Designing a minibinder against a sulfur carrier protein: what the surface responds to

The target here is the molybdopterin synthase sulfur carrier subunit from a Vulcanimicrobiota bacterium, a small protein of the family that carries sulfur on a C-terminal Gly-Gly tail. The chemical problem is a mixed surface: greasy patches of Phe, Leu, Val and Pro lie close to several Arg side chains. A binder has to bury the first without leaving the charges badly matched. The scaffold is a 66-residue helical minibinder.

Target: MQVRVLAFARLREMLETSEARVELPQGARIADVWEALERRFPALRGQSSWIRIACNGRLVDPNQSLLDGDEVALLPPVGGG

Starting binder: MSLKEQFEQVLRYLQNGQRDEGFELAIRMKQANPDDYFVNLLYNQFADGESAKELIRLAKVLAKLQ

This is the structural model for those sequences.
């Protein structure tokens, strides 16, 4: 299965793109997307606790299951100036 | 006006080339909702000088989250 990962703000810089396609096994969850992203984009390693994830118009936790063609938005922290 | 409607209005301003009007609305949204994560995210991107194209992409996602 494949999902579209959308990056915003400084996350666009870390991924060097606004969008990435991620191939996953059937039955994959948000946590699996994150693990695949960390392998592909080493700059993301250790950042998962700071980044909020939305899928199909909802904030999701790592256990949320995914469907083929889902859009996964990576949203940055708003504090910490 | 609900937050969903306000995010959609920001999107409409941006799509019509009215970035300044979109920013003015985002400022009012932040004043009314100073601790809202999504309102702050939108405001911060405006204040950081993000392009209208990128703000449109963000506003579409945020409107769905409301």
């Amino acid at each position: 299965m494949q999902v579209r990962v959308l990056a915003f703000a400084r996350l666009r810089e870390m991924l060097e793109t606004s969008e990435a396609r991620v191939e996953l096994p059937q039955g994959a969850r948000i946590a699996d997307v994150w693990e695949a992203l960390e392998r592909r984009f080493p700059a993301l390693r250790g950042q998962s606790s700071w980044i909020r994830i939305a899928c199909n118009g909802r904030l999701v936790d790592p256990n949320q299951s995914l469907l083929d063609g889902d859009e996964v938005a990576l949203l940055p922290p708003v504090g910490g100036g | 006006m609900s937050l969903k409607e306000q995010f959609e209005q920001v999107l409409r301003y941006l799509q019509n080339g009215q970035r300044d009007e979109g920013f003015e609305l985002a400022i009012r949204m932040k004043q009314a909702n100073p601790d809202d994560y999504f309102v702050n995210l939108l405001y911060n991107q405006f204040a950081d000088g993000e392009s209208a194209k990128e703000l449109i992409r963000l506003a579409k996602v945020l409107a769905k989250l409301q």

Two binder helices do most of the work. On helix 3, Tyr37, Asn40 and Leu41 cover the target's Leu75, Pro76 and Val78, Tyr37 also reaching Arg52, while Phe38 packs on Leu59 and Gln45 on Ala9. On helix 4, Arg57, Leu58 and Val61 surround the target's Phe8, and Leu65 sits on Ala54, Gly57 and Arg58. Binder Glu50 and Glu54 both pair with target Arg12. Everything below, structures and binding effects alike, is computed from models; none of it has been tested at the bench.

The first candidate carries Y37E/R57N. In the parent, Tyr37 packs on target Arg52, Leu75 and Val78 and hydrogen-bonds to the backbone of Pro76; Arg57 packs on Phe8 and hydrogen-bonds to the backbone of Ala7. With both edits in, the binder's predicted grip on the target is loosened, so the parent stays. Glu37 keeps only a salt bridge with Arg52, and Asn57 keeps only Phe8. A likely reason is that one charge pair does not repay the lost aromatic packing, though the two edits aren't separated.

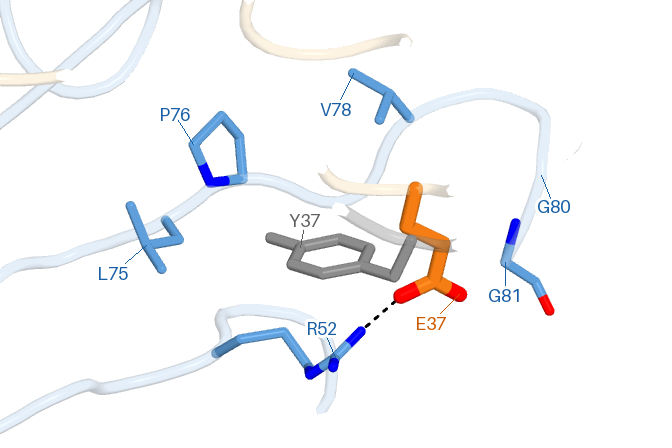
Y37E in close-up, old side chain gray, new one orange and target residues blue, with Arg52, Leu75, Pro76, Val78, Gly80 and Gly81 drawn. Each close-up shows one of several predicted models, with close polar atoms joined by dashes; only those that persist from model to model count as bonds in the text.

Next comes E54Q/R57K. Glu54 packs on and pairs with target Arg12; Arg57 holds Phe8 and the Ala7 backbone, with its like charge close to Arg12. In silico, this pair should not alter affinity for the target, and the parent is kept. Gln54 gives up the salt bridge and makes only slight contacts, while Lys57 stays on Phe8 and gains a hydrogen bond to Ser18. Perhaps that gain offsets the lost charge pair.

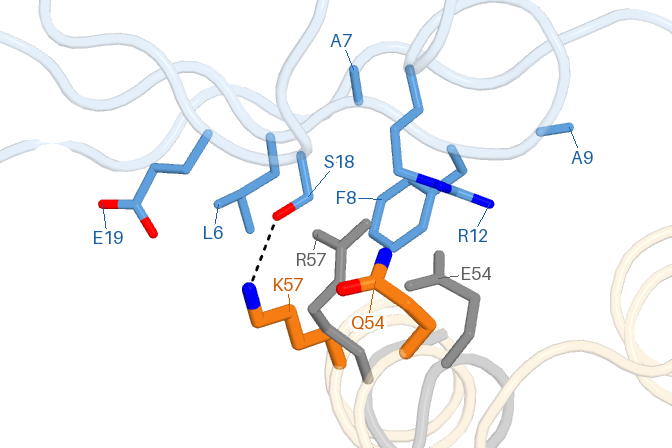
R57K and E54Q in close-up, with target Leu6, Ala7, Phe8, Ala9, Arg12, Ser18 and Glu19 drawn.

R57K returns with a different partner in R57K/K64E. Arg57 has the contacts just described; Lys64, one helical turn above Leu65's neighbors, only grazes target Gly57. It seems that this pair, placed in the parent, is inconsequential for predicted binding, so nothing is carried forward. Lys57 again packs on Phe8 and bonds to Ser18, and Glu64 still only grazes Gly57. Lys probably serves here because it keeps the positive charge and a long chain.

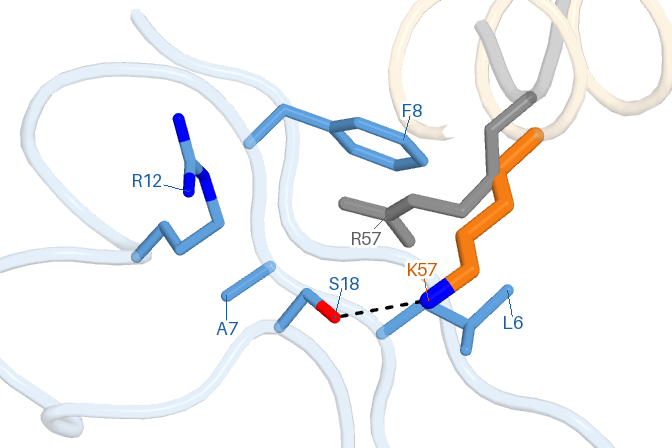
R57K in close-up, with target Leu6, Ala7, Phe8, Arg12 and Ser18 drawn.

N40L/L41A moves back to helix 3. Asn40 packs on target Val78, and Leu41 packs on Leu75, Pro76 and Val78. For this candidate, predicted binding to the target is lower, and the parent stands. Leu40 still packs on Val78, but Ala41 has only a faint contact with that residue. The small Ala side chain probably leaves the greasy patch under-filled, and a larger residue next door does not make up for it.

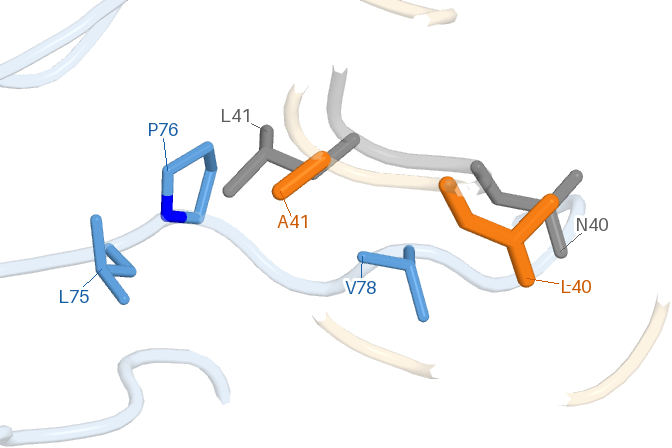
L41A and N40L in close-up, with target Leu75, Pro76 and Val78 drawn.

Q45M/L58I works nearer the target's Phe8. Gln45 packs on Ala9 and Leu58 on Phe8. The model suggests that the pair leaves affinity for the target higher than before, so both edits join the parent. Ile58 keeps the Phe8 contact, while Met45 touches Ala9 only lightly. The contacts don't explain the gain; swapping a polar side chain for a nonpolar one at 45 may help, but nothing here says which edit matters.

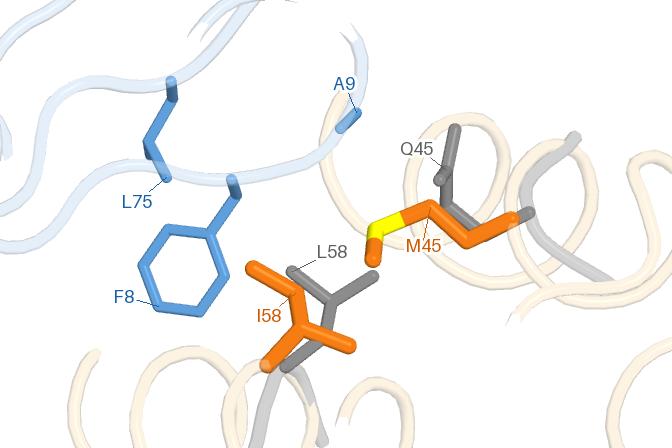
L58I and Q45M in close-up, with target Phe8, Ala9 and Leu75 drawn.

On that new parent, M45L/L65E is tried. Met45 lightly touches Ala9, and Leu65 packs on Ala54, Gly57 and Arg58. In simulations of the complex, this candidate binds far less favorably than the parent, which is retained. The binder shifts on the target, Leu45 still only brushes Ala9, and Glu65 has no lasting contact. Losing a nonpolar anchor at 65 is the likelier cause, although M45L came along with it.

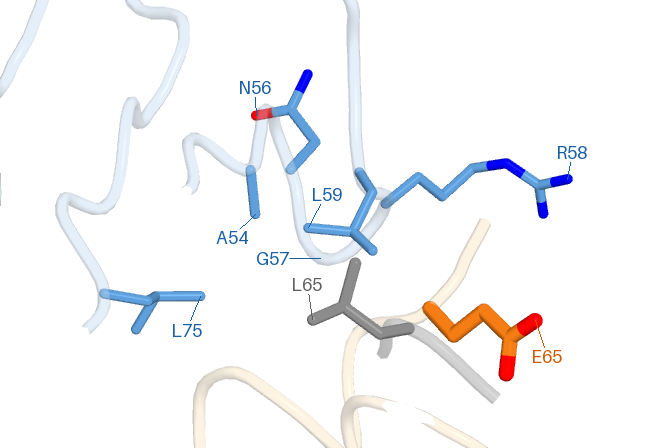
L65E in close-up, with target Ala54, Asn56, Gly57, Arg58, Leu59 and Leu75 drawn.

I58L is a single edit, and it puts the original Leu back where Ile58 now packs on Phe8. The predicted grip on the target is thereby loosened, and Ile58 stays. Leu58 packs on Phe8 as well, so the contacts don't show why. Since the two side chains are equal in size and both nonpolar, the difference may come down to shape. It also implies that L58I contributed to the earlier gain.

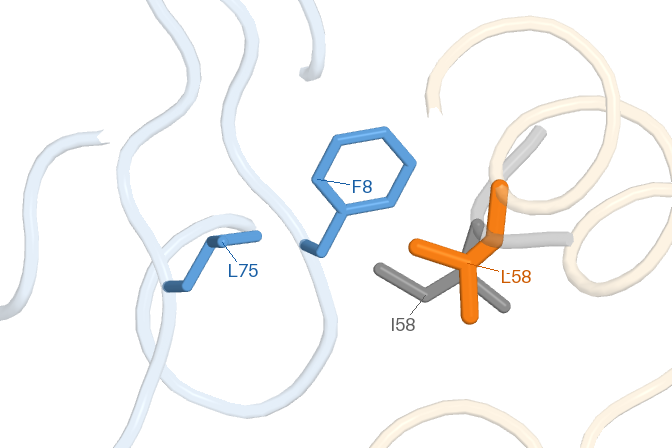
I58L in close-up, with target Phe8 and Leu75 drawn.

V61I, also alone, enlarges a residue one turn along helix 4 that packs on Phe8. In silico, it should raise affinity for the target, and Ile61 is carried forward. The new side chain reaches Ala73 as well as Phe8, while binder Lys64 loses a salt bridge with target Glu71. The extra nonpolar bulk plausibly outweighs that loss.

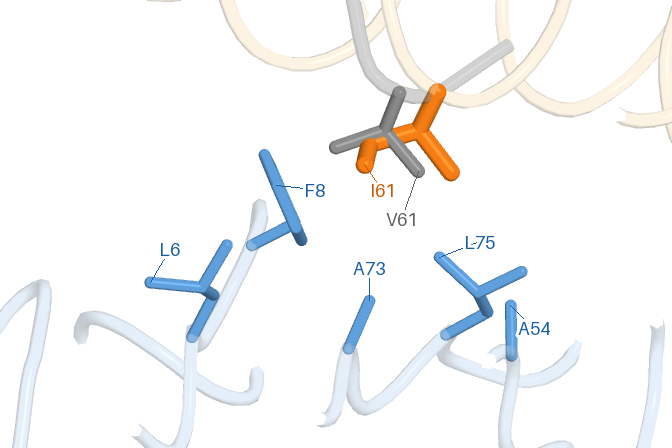
V61I in close-up, with target Leu6, Phe8, Ala54, Ala73 and Leu75 drawn.

V39I/A59V changes two residues, one on each helix, that have no steady contact with the target. It seems that this pair, placed in the parent, is favorable to predicted binding, and both edits are kept. Neither new side chain contacts the target, so the interface doesn't explain the result. One possibility is that the added nonpolar bulk steadies the binder itself.

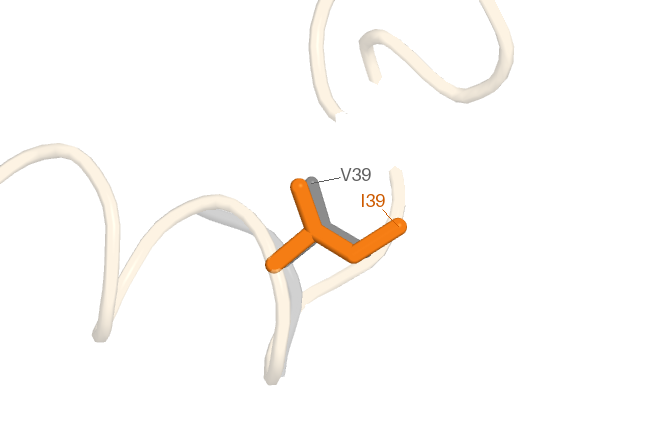
V39I in close-up, with no target residue near enough to be drawn.

N40V/I58W puts a branched nonpolar residue in place of Asn40, which packs on Val78, and a large aromatic in place of Ile58, which packs on Phe8. For this candidate, predicted binding is far lower, and the parent is unchanged. The model doesn't settle on a trustworthy arrangement, so new contacts can't be read. Trp may simply be too big for the space beside Phe8, but N40V is not excluded as a cause.

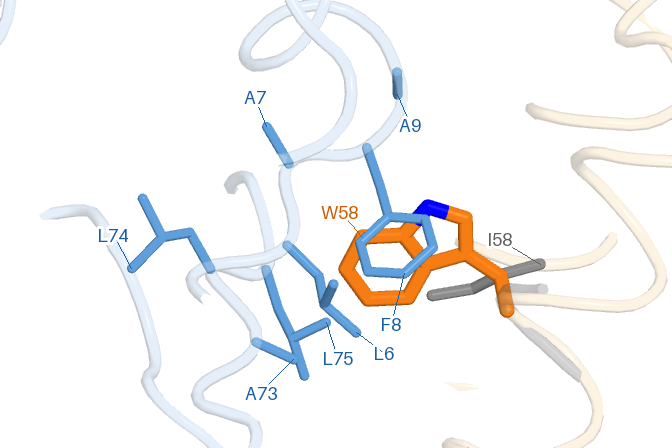
I58W in close-up, the variant laid onto the earlier design's pose, with target Leu6, Ala7, Phe8, Ala9, Ala73, Leu74 and Leu75 drawn.

E54L/I58A removes the charge that pairs with Arg12 and trims the side chain on Phe8. The model suggests that the pair leaves affinity for the target much lower than before, and neither edit is kept. Leu54 still packs on Arg12 but cannot pair with it; Ala58 still touches Phe8. Elsewhere, Leu41 loses Leu75, Met45 loses Ala9, and Arg57 trades the Ala7 backbone for a salt bridge with Glu19. Lost charge and lost bulk could both contribute.

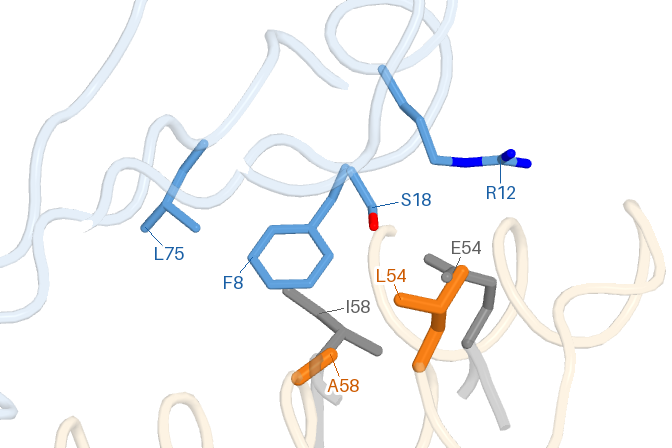
E54L and I58A in close-up, with target Phe8, Arg12, Ser18 and Leu75 drawn.

N40S/L65K shortens the polar residue on Val78 and places a positive charge where Leu65 covers Ala54, Gly57 and Arg58. In simulations of the complex, this candidate binds far less favorably than the parent, which remains in place. Ser40 keeps Val78, but Lys65 has no steady contact, and Met45 and Ile61 lose Ala9 and Ala73. As with Glu at 65, a charged side chain probably can't replace the nonpolar packing, though N40S is a confounder.

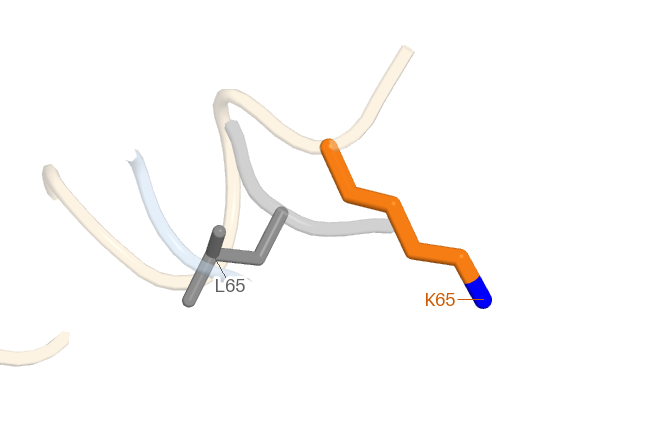
L65K in close-up, the old binder laid onto the new pose, with no target residue near enough to be drawn.

I39V/I58L reverts two earlier changes. Ile39 has no steady target contact, and Ile58 packs on Phe8. The binder's predicted grip is loosened, so both Ile residues stay. Val39 remains off the target and Leu58 remains on Phe8. The result agrees with I58L alone, which may account for it; any share from position 39 can't be told apart.

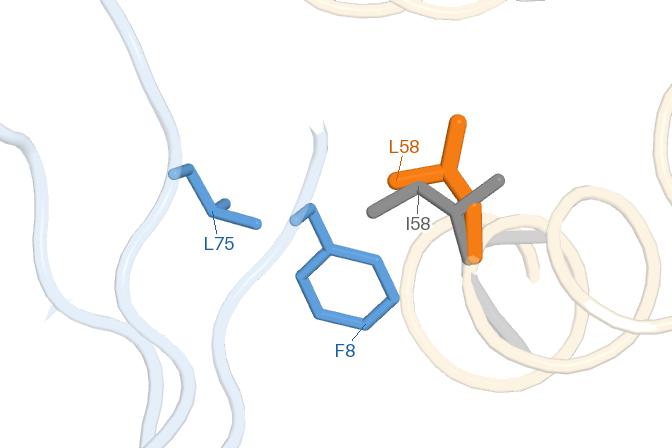
I58L in close-up, with target Phe8 and Leu75 drawn.

L41M/E54D makes two conservative-looking swaps: Leu41 packs on Leu75, Pro76 and Val78, and Glu54 packs on and pairs with Arg12. In silico, the pair should sharply lower affinity for the target, and the parent holds. Met41 keeps all three contacts, and Asp54 keeps the salt bridge but not the packing. Tyr37 loses Leu75 and its hydrogen bond to Pro76, and Asn40 loses Val78. The shorter Asp may pull the binder out of place, but that is only a guess.

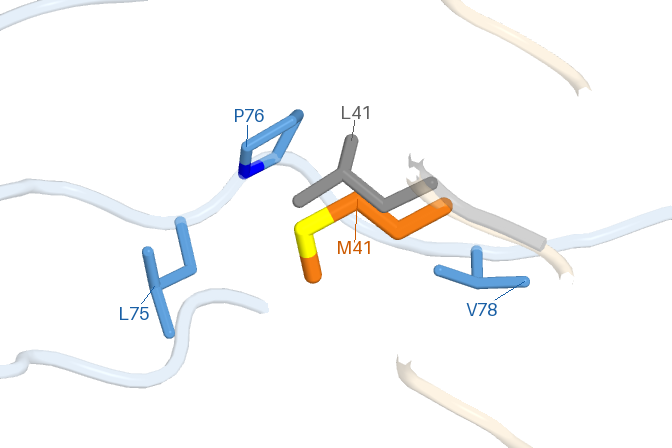
L41M in close-up, with target Leu75, Pro76 and Val78 drawn.

Q18N/K53E alters a loop residue and a helix 4 residue, neither in steady contact with the target. It seems that the pair is inconsequential for predicted binding, and the parent is kept. Asn18 and Glu53 stay off the target too, which probably explains the flat result, even with a charge reversed at 53.

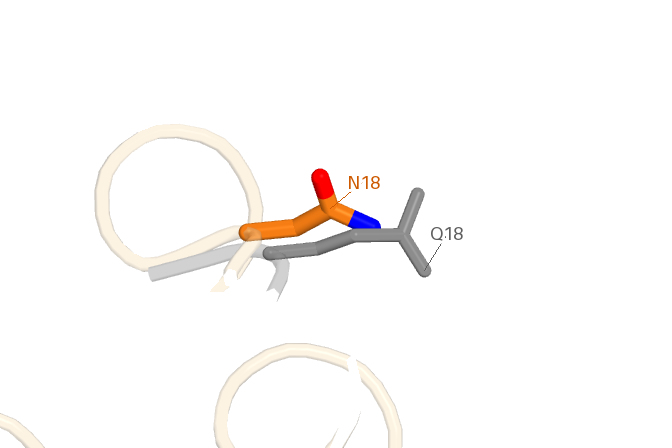
Q18N in close-up, with no target residue near enough to be drawn.

A52P/I61V pairs a change at a non-contacting position on helix 4 with a return to Val at 61, where Ile packs on Phe8 and Ala73. For this candidate, predicted binding is steady, and the parent is not replaced. Val61 keeps both contacts, which may be why little changes. That tempers the case for Ile61, unless A52P hides a small loss.

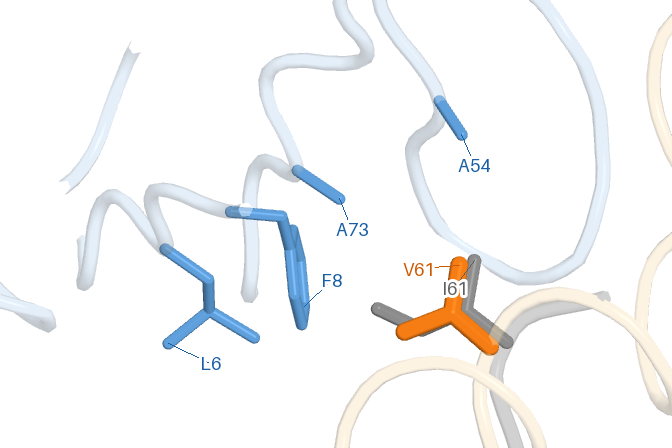
I61V in close-up, with target Leu6, Phe8, Ala54 and Ala73 drawn.

E50D/V59A shortens the loop acid that pairs with Arg12 and restores Ala at 59, which doesn't touch the target. The model suggests that the pair leaves affinity for the target lower than before, so the parent stays. Asp50 loses the salt bridge and only grazes Ala9, while Ile61 loses Ala73. The shorter acid probably can't reach Arg12, but V59A may share the blame.

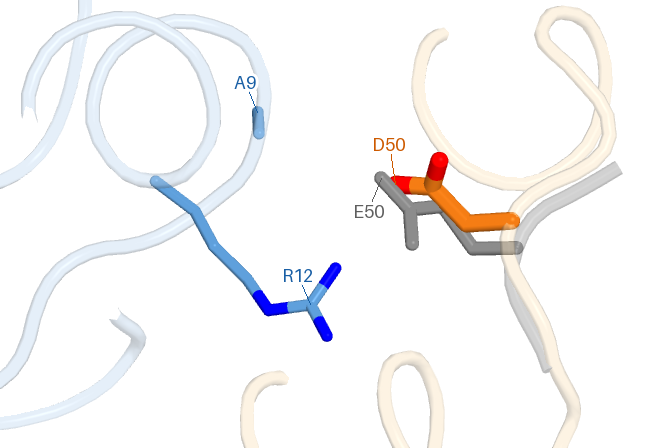
E50D in close-up, with target Ala9 and Arg12 drawn.

The best design is therefore the parent carrying Q45M, L58I, V61I, V39I and A59V, and its predicted binding is far better than the starting binder's.

Final binder: MSLKEQFEQVLRYLQNGQRDEGFELAIRMKQANPDDYFINLLYNMFADGESAKELIRIVKILAKLQ

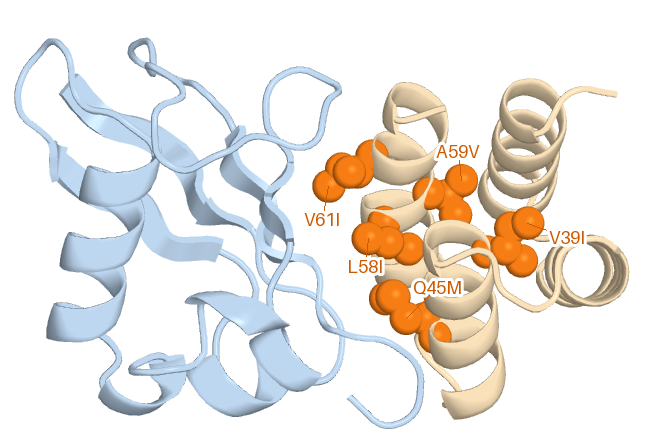
The whole final complex, target pale blue and binder pale orange, with the side chains that differ from the start as orange spheres.

So what does this target want? The predictions favor a nonpolar face on helix 3, with Leu41 on Leu75, Pro76 and Val78; trimming it to Ala looks costly, and Met also did badly, though each was tested with a partner. Keep Tyr37 beside it, since Glu there lost most of the contacts. Against Phe8, Ile is the favored side chain at 58: Leu is predicted worse on its own, and the Ala and Trp candidates fared much worse in company. Position 61 wants a branched nonpolar residue, with Ile ahead of Val in the direct test but not clearly so later. Position 65 wants Leu, and both charged replacements went with large predicted losses. For Arg12, keep Glu at 50 and 54; Gln54 was tolerated alongside R57K, but Leu54 and Asp54 sat in poor candidates. Position 57 accepts Arg or Lys. Away from the contacts, Ile39 and Val59 are worth keeping as a pair, for reasons the interface doesn't reveal. Above all, avoid putting charge where the binder needs grease, and don't assume that a side chain keeping its contacts has kept its affinity.